The target is a ketosteroid isomerase-like protein from Actinomycetes. Its binding site spans a helical stretch, several strand residues and the neighbouring loops, and the binder is a 72-residue miniprotein that meets it with two helices.

Target sequence: MSITDNFERELADLKALHNGWVVANETADVDWLRAHVHPDFVMWNTVGADFYGQSEIILLWLRLREMMAQAGSPRAVSEAWGDDYLISGDLAVVHCHALLKVDFGDGAGAEAGGDLDRKFRCTEVYRRDDGEWKMIHYHGSPHLPGLLGGR

Starting binder sequence: MTPEKQARMKRRIQAQFKTYFKKQRALERRYDRLVASGKATPLSDYEYEAEKNALDDDTMAVALAIVEEERQ

In silico complex, binder last:
């Protein structure tokens, strides 16, 4: 396999992981976390607290699933765009813009003027252990208007 | 979880989201007045978005706390 073919394969693998992460966020897919997140994962979240270790983010998503199941809402839409990939040996970084929208269903939320949304910028860091990429760090920061303009 | 706890959790979470939307509308109306009067600035745009984000964060934190309380 040529160096170029190997890079294209690695890029395809990382694109699949990135897209899987985006989709997994819509349903708090805990099985995705178990499969693709490193035990020593560190998350600096766009909403709420920091999480240290795979088990803490799994617990968060279990609580989100329970909230969605019991309340009959909210439903989430997770979108990302502008994903860009840096691959160097056994480390890879994905940068993107993202949006999390929360649909509260047919109740007071719609009457009150719409759904909650959060725009943010993301950095995802993956490490390849034994030929398999795992997410080891995630940082989501709210995308606020720049005080000096731009962005 | 018992049916009683499930129903209570649902009511508490829905009430929290209703409170959220009342507060969000108040923020939006205040910002809309700044825009309509020609007084909006990059700083006031930043402050509006930062206040919305803080409200979002607080709302989700309270909703998750409700889930945890009712689980016990």
């Amino acid at each position: 396999m040529s160096i170029t073919d190997n890079f294209e394969r690695e890029l395809a693998d990382l694109k699949a992981l990135h897209n899987g992460w985006v989709v997994a966020n819509e349903t708090a897919d805990v099985d995705w976390l178990r499969a693709h997140v490193h035990p020593d994962f560190v998350m600096w979240n766009t909403v709420g607290a920091d999480f240290y270790g795979q088990s803490e983010i799994i617990l968060l998503w279990l609580r989100l699933r329970e909230m969605m199941a019991q309340a009959g809402s909210p439903r989430a839409v997770s979108e990302a765009w502008g994903d860009d990939y840096l691959i160097s040996g056994d480390l890879a970084v994905v940068h993107c813009h993202a949006l999390l929208k929360v649909d509260f269903g047919d109740g007071a939320g719609a009457e009150a003027g719409g759904d909650l949304d959060r725009k943010f910028r993301c950095t995802e860091v993956y490490r390849r252990d034994d030929g398999e990429w795992k997410m080891i760090h995630y940082h989501g920061s709210p995308h606020l208007p720049g005080l000096l303009g731009g962005r | 979880m018992t049916p009683e706890k499930q129903a209570r959790m649902k009511r508490r979470i829905q009430a929290q989201f209703k409170t959220y939307f009342k507060k969000q509308r108040a923020l939006e109306r205040r910002y809309d007045r700044l825009v309509a009067s020609g007084k909006a600035t990059p700083l006031s745009d930043y402050e509006y978005e930062a206040e919305k984000n803080a409200l979002d964060d607080d709302t989700m934190a309270v909703a998750l706390a409700i889930v945890e309380e009712e689980r016990q």

None of these binders has been made or assayed; all structures and binding effects are computed. Each trial alters the running best, initially the starting binder, and its swaps are kept only where stated.

Binder Lys10 to Ile and Arg25 to Tyr are assessed together; the variant is predicted to underperform the running best by a wide margin. The original helix 1 residues only graze target Gln70 and Ala112, respectively, and the variant cannot be placed reliably. Such light contacts do not explain the loss.

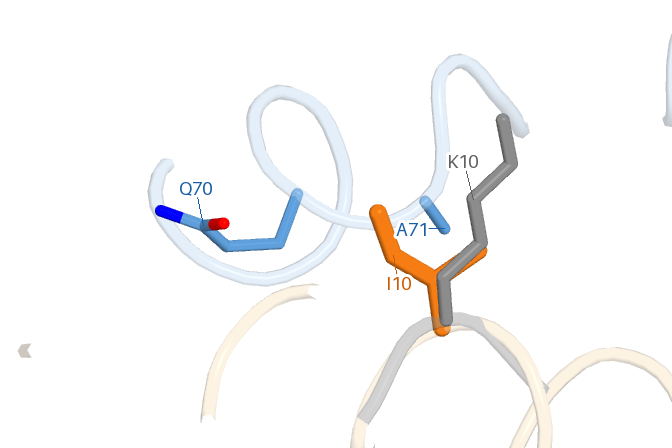
Binder Lys10 to Ile, overlaid on the earlier pose near target Gln70 and Ala71, with the old side chain gray, the new one orange and target residues blue. Only one of the repeated predictions is pictured each time, with dashes for its possible hydrogen bonds; the text follows the consensus of the predictions, so the two can differ.

Asp57 to His on the binder: predicted binding is up against the running best, and the swap is kept. This helix 2 position stays against target Val47 but gives up its salt bridge to target Arg118, which binder Asn53 also leaves for target Pro142. Binder Lys18 gains a salt bridge to target Glu111, so the benefit may come from a wider adjustment of the interface.

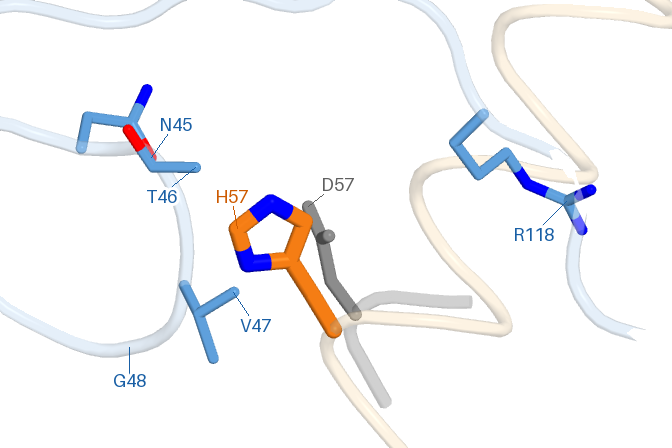
Binder Asp57 to His, with target Val47 and Arg118.

For the variant with binder Ile13 to Arg and Lys52 to Gln, the computed verdict is strongly detrimental. Ile13 rests against target Met67, Gln70 and Ala71, while Lys52 lies near target Arg118. No dependable complex emerges, possibly because arginine brings charge into a largely nonpolar contact, although the swaps are not separated.

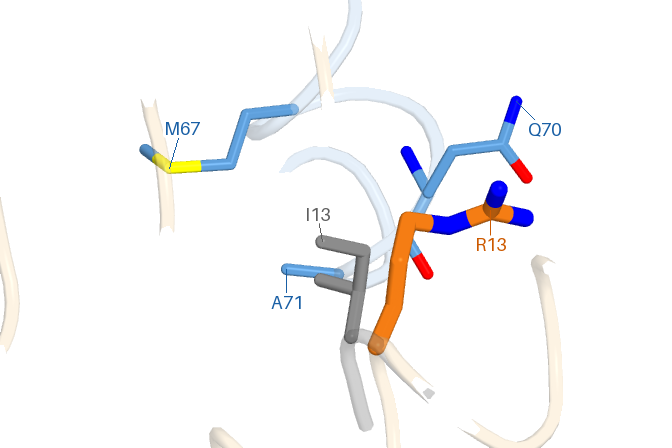
Binder Ile13 to Arg, overlaid on the earlier pose near target Met67, Gln70 and Ala71.

With Gln14 to Asn and Glu49 to Val, the binder is predicted to fall far short of the running best. Gln14 brushes target Gln70, and Glu49 lies against target Pro145. Both replacements have less reach, which might be why the variant finds no clear placement.

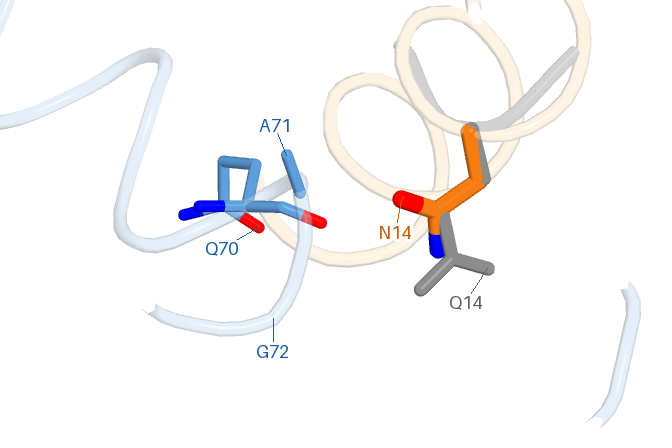
Binder Gln14 to Asn, overlaid on the earlier pose near target Gln70 and Ala71.

Asp56 to Trp and Glu68 to Gln on the binder: modelled binding is about flat. The swaps remove salt bridges to target Arg118 and Arg63, respectively, and binder Lys18 loses its own to target Glu111. The indole lies against target Leu116 and Arg118, and binder Asn53 regains a hydrogen bond to that arginine, perhaps offsetting the losses.

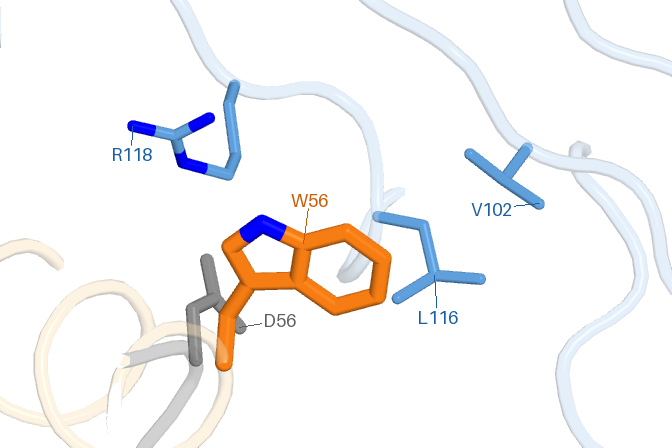
Binder Asp56 to Trp, with target Leu116 and Arg118.

Binder Lys10 to Ser with Gln14 to Tyr is predicted to be severely detrimental. Both original residues skim target Gln70 from helix 1, and the variant has no trustworthy docked structure. The contacts offer little explanation.

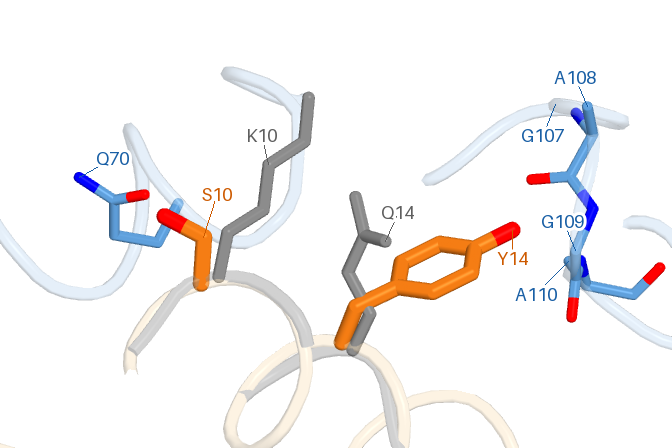
Binder Lys10 to Ser and Gln14 to Tyr, overlaid on the earlier pose near target Gln70 and Gly107 through Ala110.

Binder Met60 to Ile is assessed alone; it is expected to underperform the running best greatly. The methionine reaches from helix 2 to target Val47 and Met67, whereas the variant cannot be positioned with confidence. Isoleucine is also hydrophobic but is shorter and branched, suggesting that shape and flexibility matter here.

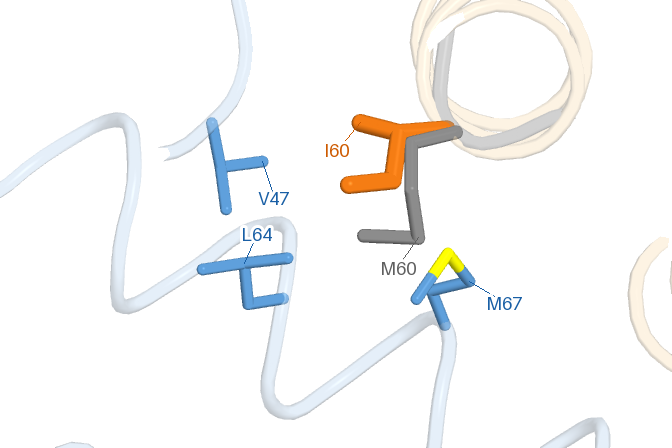
Binder Met60 to Ile, overlaid on the earlier pose near target Val47, Leu64 and Met67.

Glu68 to Gln alone on the binder: predicted binding is sharply down, with no reliable complex. Glutamine is similar in size but neutral, so the salt bridge to target Arg63 appears important. The same swap is tolerated alongside binder Trp56, which suggests that the tryptophan compensates for it.

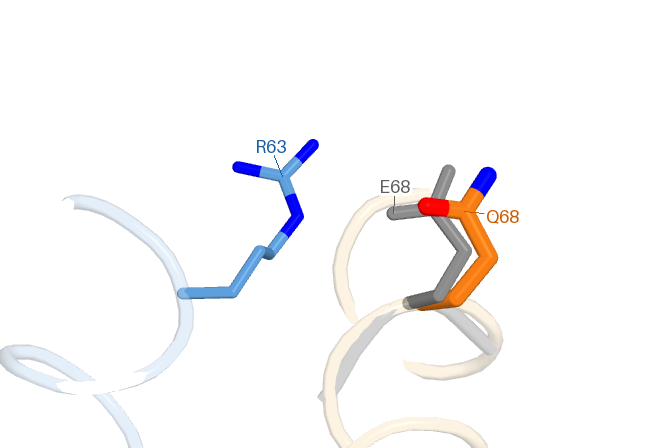
Binder Glu68 to Gln, overlaid on the earlier pose near target Arg63.

For binder Lys52 to Asp, the computed verdict is strongly detrimental. The lysine sits close to the like charge of target Arg118, so an acid might seem the better partner, yet the variant has no settled binding mode. Simple charge pairing does not explain this result.

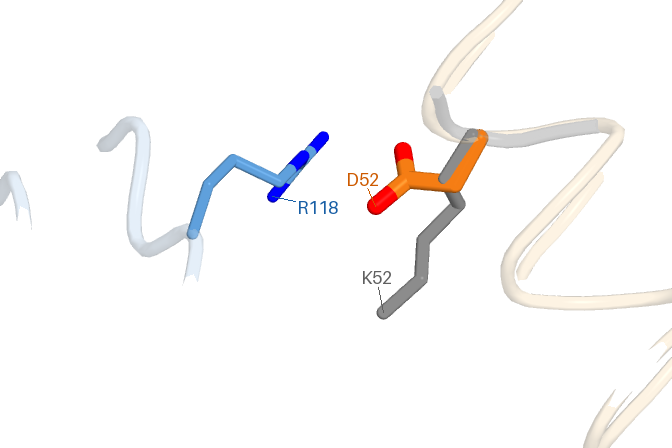
Binder Lys52 to Asp, overlaid on the earlier pose near target Arg118.

With Ala63 to Gly, the binder is predicted to outperform the running best, and the swap is carried forward. Removing the methyl group from helix 2 leaves only a faint contact with target Met67. Binder Gln24 gains a hydrogen bond to the backbone of target Asp115, and binder Lys52 settles against target Arg118. Glycine usually destabilizes a helix, but here the extra room may let the binder seat better.

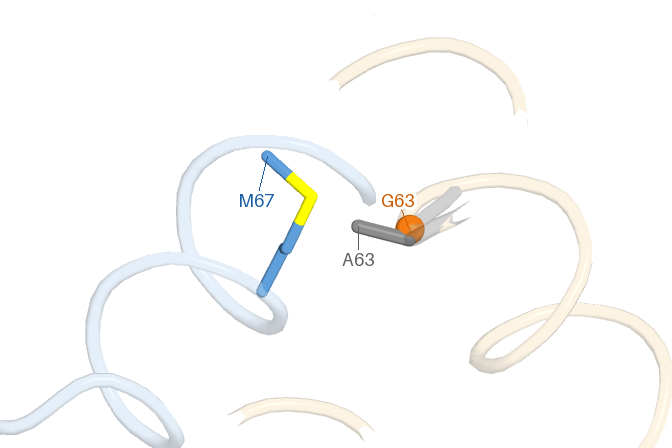
Binder Ala63 to Gly, with target Met67.

Gln24 to Lys and His57 to Asp on the binder: computed binding is up, and both are kept. Lys24 retains the backbone hydrogen bond to target Asp115 and brings a positive charge near that acid, while Asp57 restores the salt bridge to target Arg118. Binder Tyr20 and Met60 gain contacts with target Leu116 and Met68, respectively, though binder Lys18 loses its salt bridge. Since histidine is favored over aspartate in the earlier single swap, Lys24 may supply the gain, but no variant isolates it.

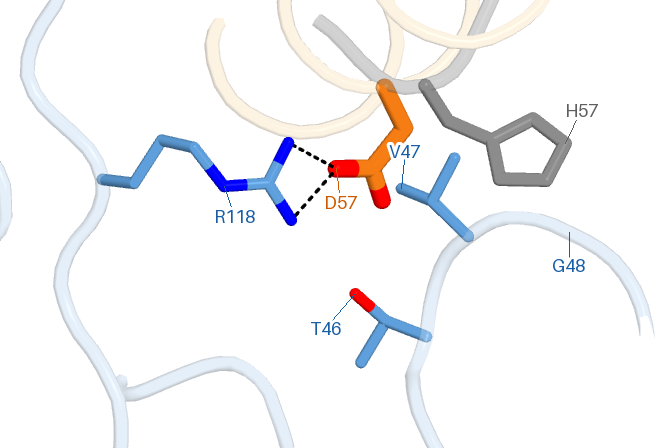
Binder His57 to Asp, with target Val47 and Arg118.

Binder Tyr20 to Asp with Val67 to Ile is predicted to be inconsequential. Position 20 loses its hold on target Leu116, but neighbouring binder Phe21 picks up that leucine, possibly covering the loss. Isoleucine meets target Glu66 and Met67 much as valine does.

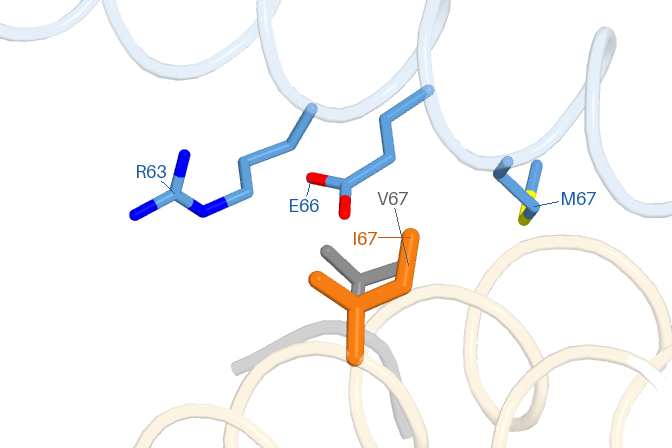
Binder Val67 to Ile, with target Arg63, Glu66 and Met67.

Binder Ala50 to Val is assessed; the variant is expected to perform like the running best. Either side chain makes only glancing contact with target Leu144, so the added bulk seems to bury little, and binder Asn53 slips off target Pro142.

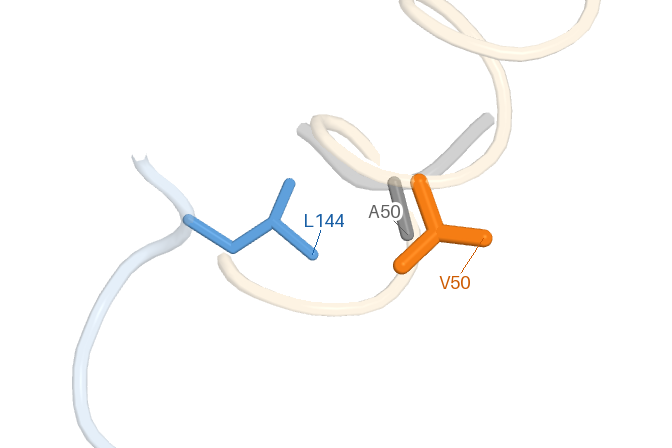
Binder Ala50 to Val, with target Leu144.

Asn53 to Gln and Arg71 to Met on the binder: predicted binding is essentially flat. Gln53 keeps the contact with target Pro142. Met71 touches target Glu66 without the former salt bridge, but it also removes a positive charge beside target Arg63, and these effects may cancel.

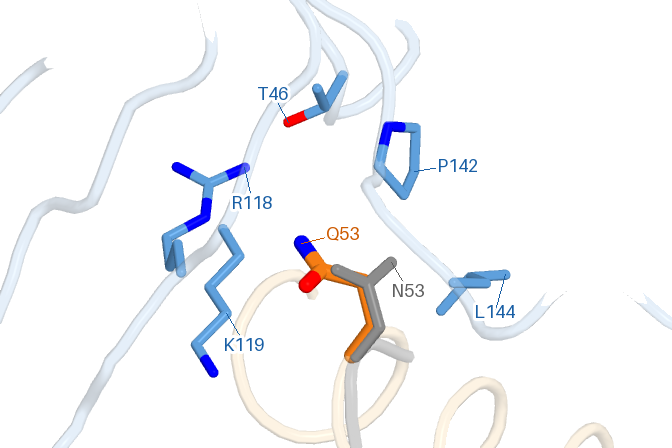
Binder Asn53 to Gln, with target Arg118, Pro142 and Leu144.

For binder Lys10 to Tyr, the modelled verdict is detrimental. The ring engages target Gln70 more fully than lysine does, but binder Ile13, Phe21 and Asn53 lose contact with target Met67, Asp115 and Pro142, respectively. The local gain seems to come at the expense of the wider fit.

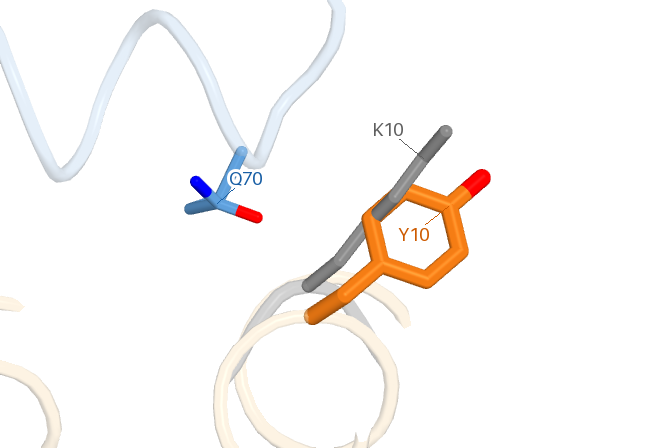
Binder Lys10 to Tyr, with target Gln70.

With Asp56 to Asn and Asp57 to Asn, the binder is predicted to outperform the running best, and both swaps are kept. Asn56 stays against target Leu116 and adds a hydrogen bond to the backbone of target Asp117; Asn57 stays against target Val47 but forgoes the salt bridge to Arg118. Binder Tyr20 and Arg25 gain hydrogen bonds to the target backbone at Asp115 and Gly109. Amides, unlike carboxylates, can donate hydrogen bonds, which may suit this strand, though neither swap is tested alone.

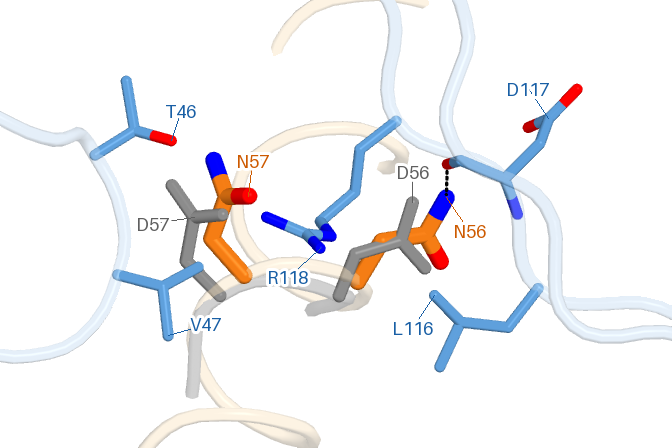
Binder Asp56 to Asn and Asp57 to Asn, with target Val47, Leu116, Asp117 and Arg118.

Met9 to His and Lys18 to Tyr on the binder: expected binding is down. Methionine lies along target Glu66 and Gln70, whereas histidine only brushes the latter. Tyr18 reaches target Ala112 in place of lysine's light contacts with Ala108 and Gly109, but binder Phe21 loses target Ala110 and binder Arg25 loses its hydrogen bond to that loop. Either swap could be responsible.

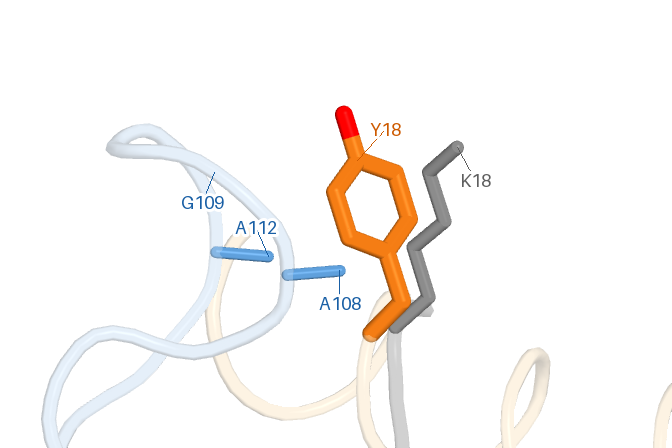
Binder Lys18 to Tyr, with target Ala108, Gly109 and Ala112.

Binder Lys18 to Glu with Leu64 to Gln is predicted to be severely detrimental, leaving no credible placement. Binder Leu64 nestles among target Leu60, Arg63, Leu64 and Met67, where a polar amide is probably costly to bury. An acid at binder position 18 might also repel target Glu111.

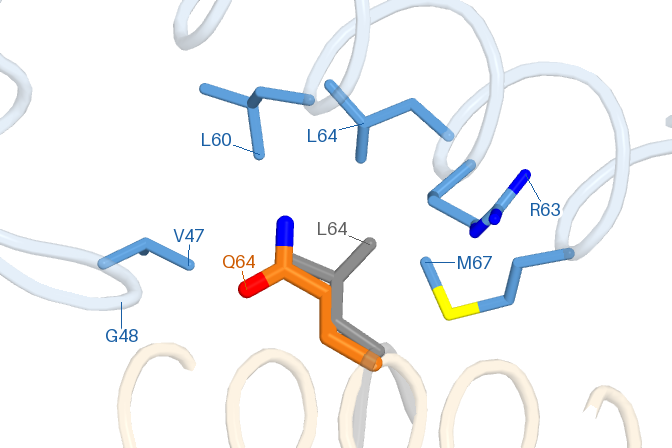
Binder Leu64 to Gln, overlaid on the earlier pose near target Leu60, Arg63, Leu64 and Met67.

The best design overall carries Gln24 to Lys, Asp56 to Asn, Asp57 to Asn and Ala63 to Gly. It is predicted to bind far better than the start, and its interface is modelled with confidence.

Final binder sequence: MTPEKQARMKRRIQAQFKTYFKKKRALERRYDRLVASGKATPLSDYEYEAEKNALNNDTMAVGLAIVEEERQ

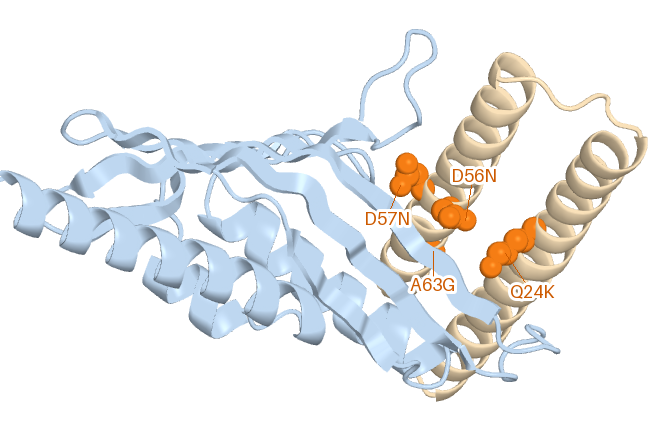
The whole final complex, with the target pale blue, the binder pale orange and side chains that differ from the start as orange spheres.

The predictions favor a hydrophobic face against the target helix around Met67, formed by binder Ile13, Met60, Leu64 and Val67, with methionine preferred to isoleucine at 60 and glycine to alanine at 63. Binder Phe17 and Phe21, never varied, cover target Phe104 and its surroundings. Around this core, the favored polar groups are an acid at binder 68 for target Arg63, lysine at binder 24 beside target Asp115, and paired asparagines at binder 56 and 57, although the lysine and asparagines are tested only in double swaps.

The predictions disfavor aspartate at binder 52, tyrosine at binder 10 and uncompensated loss of the charge at binder 68. Paired swaps also caution against polar residues at binder 13 and 64, and every variant that replaces binder Lys10, Gln14 or Lys18 fares worse, so a light contact does not mean that a position is free to change.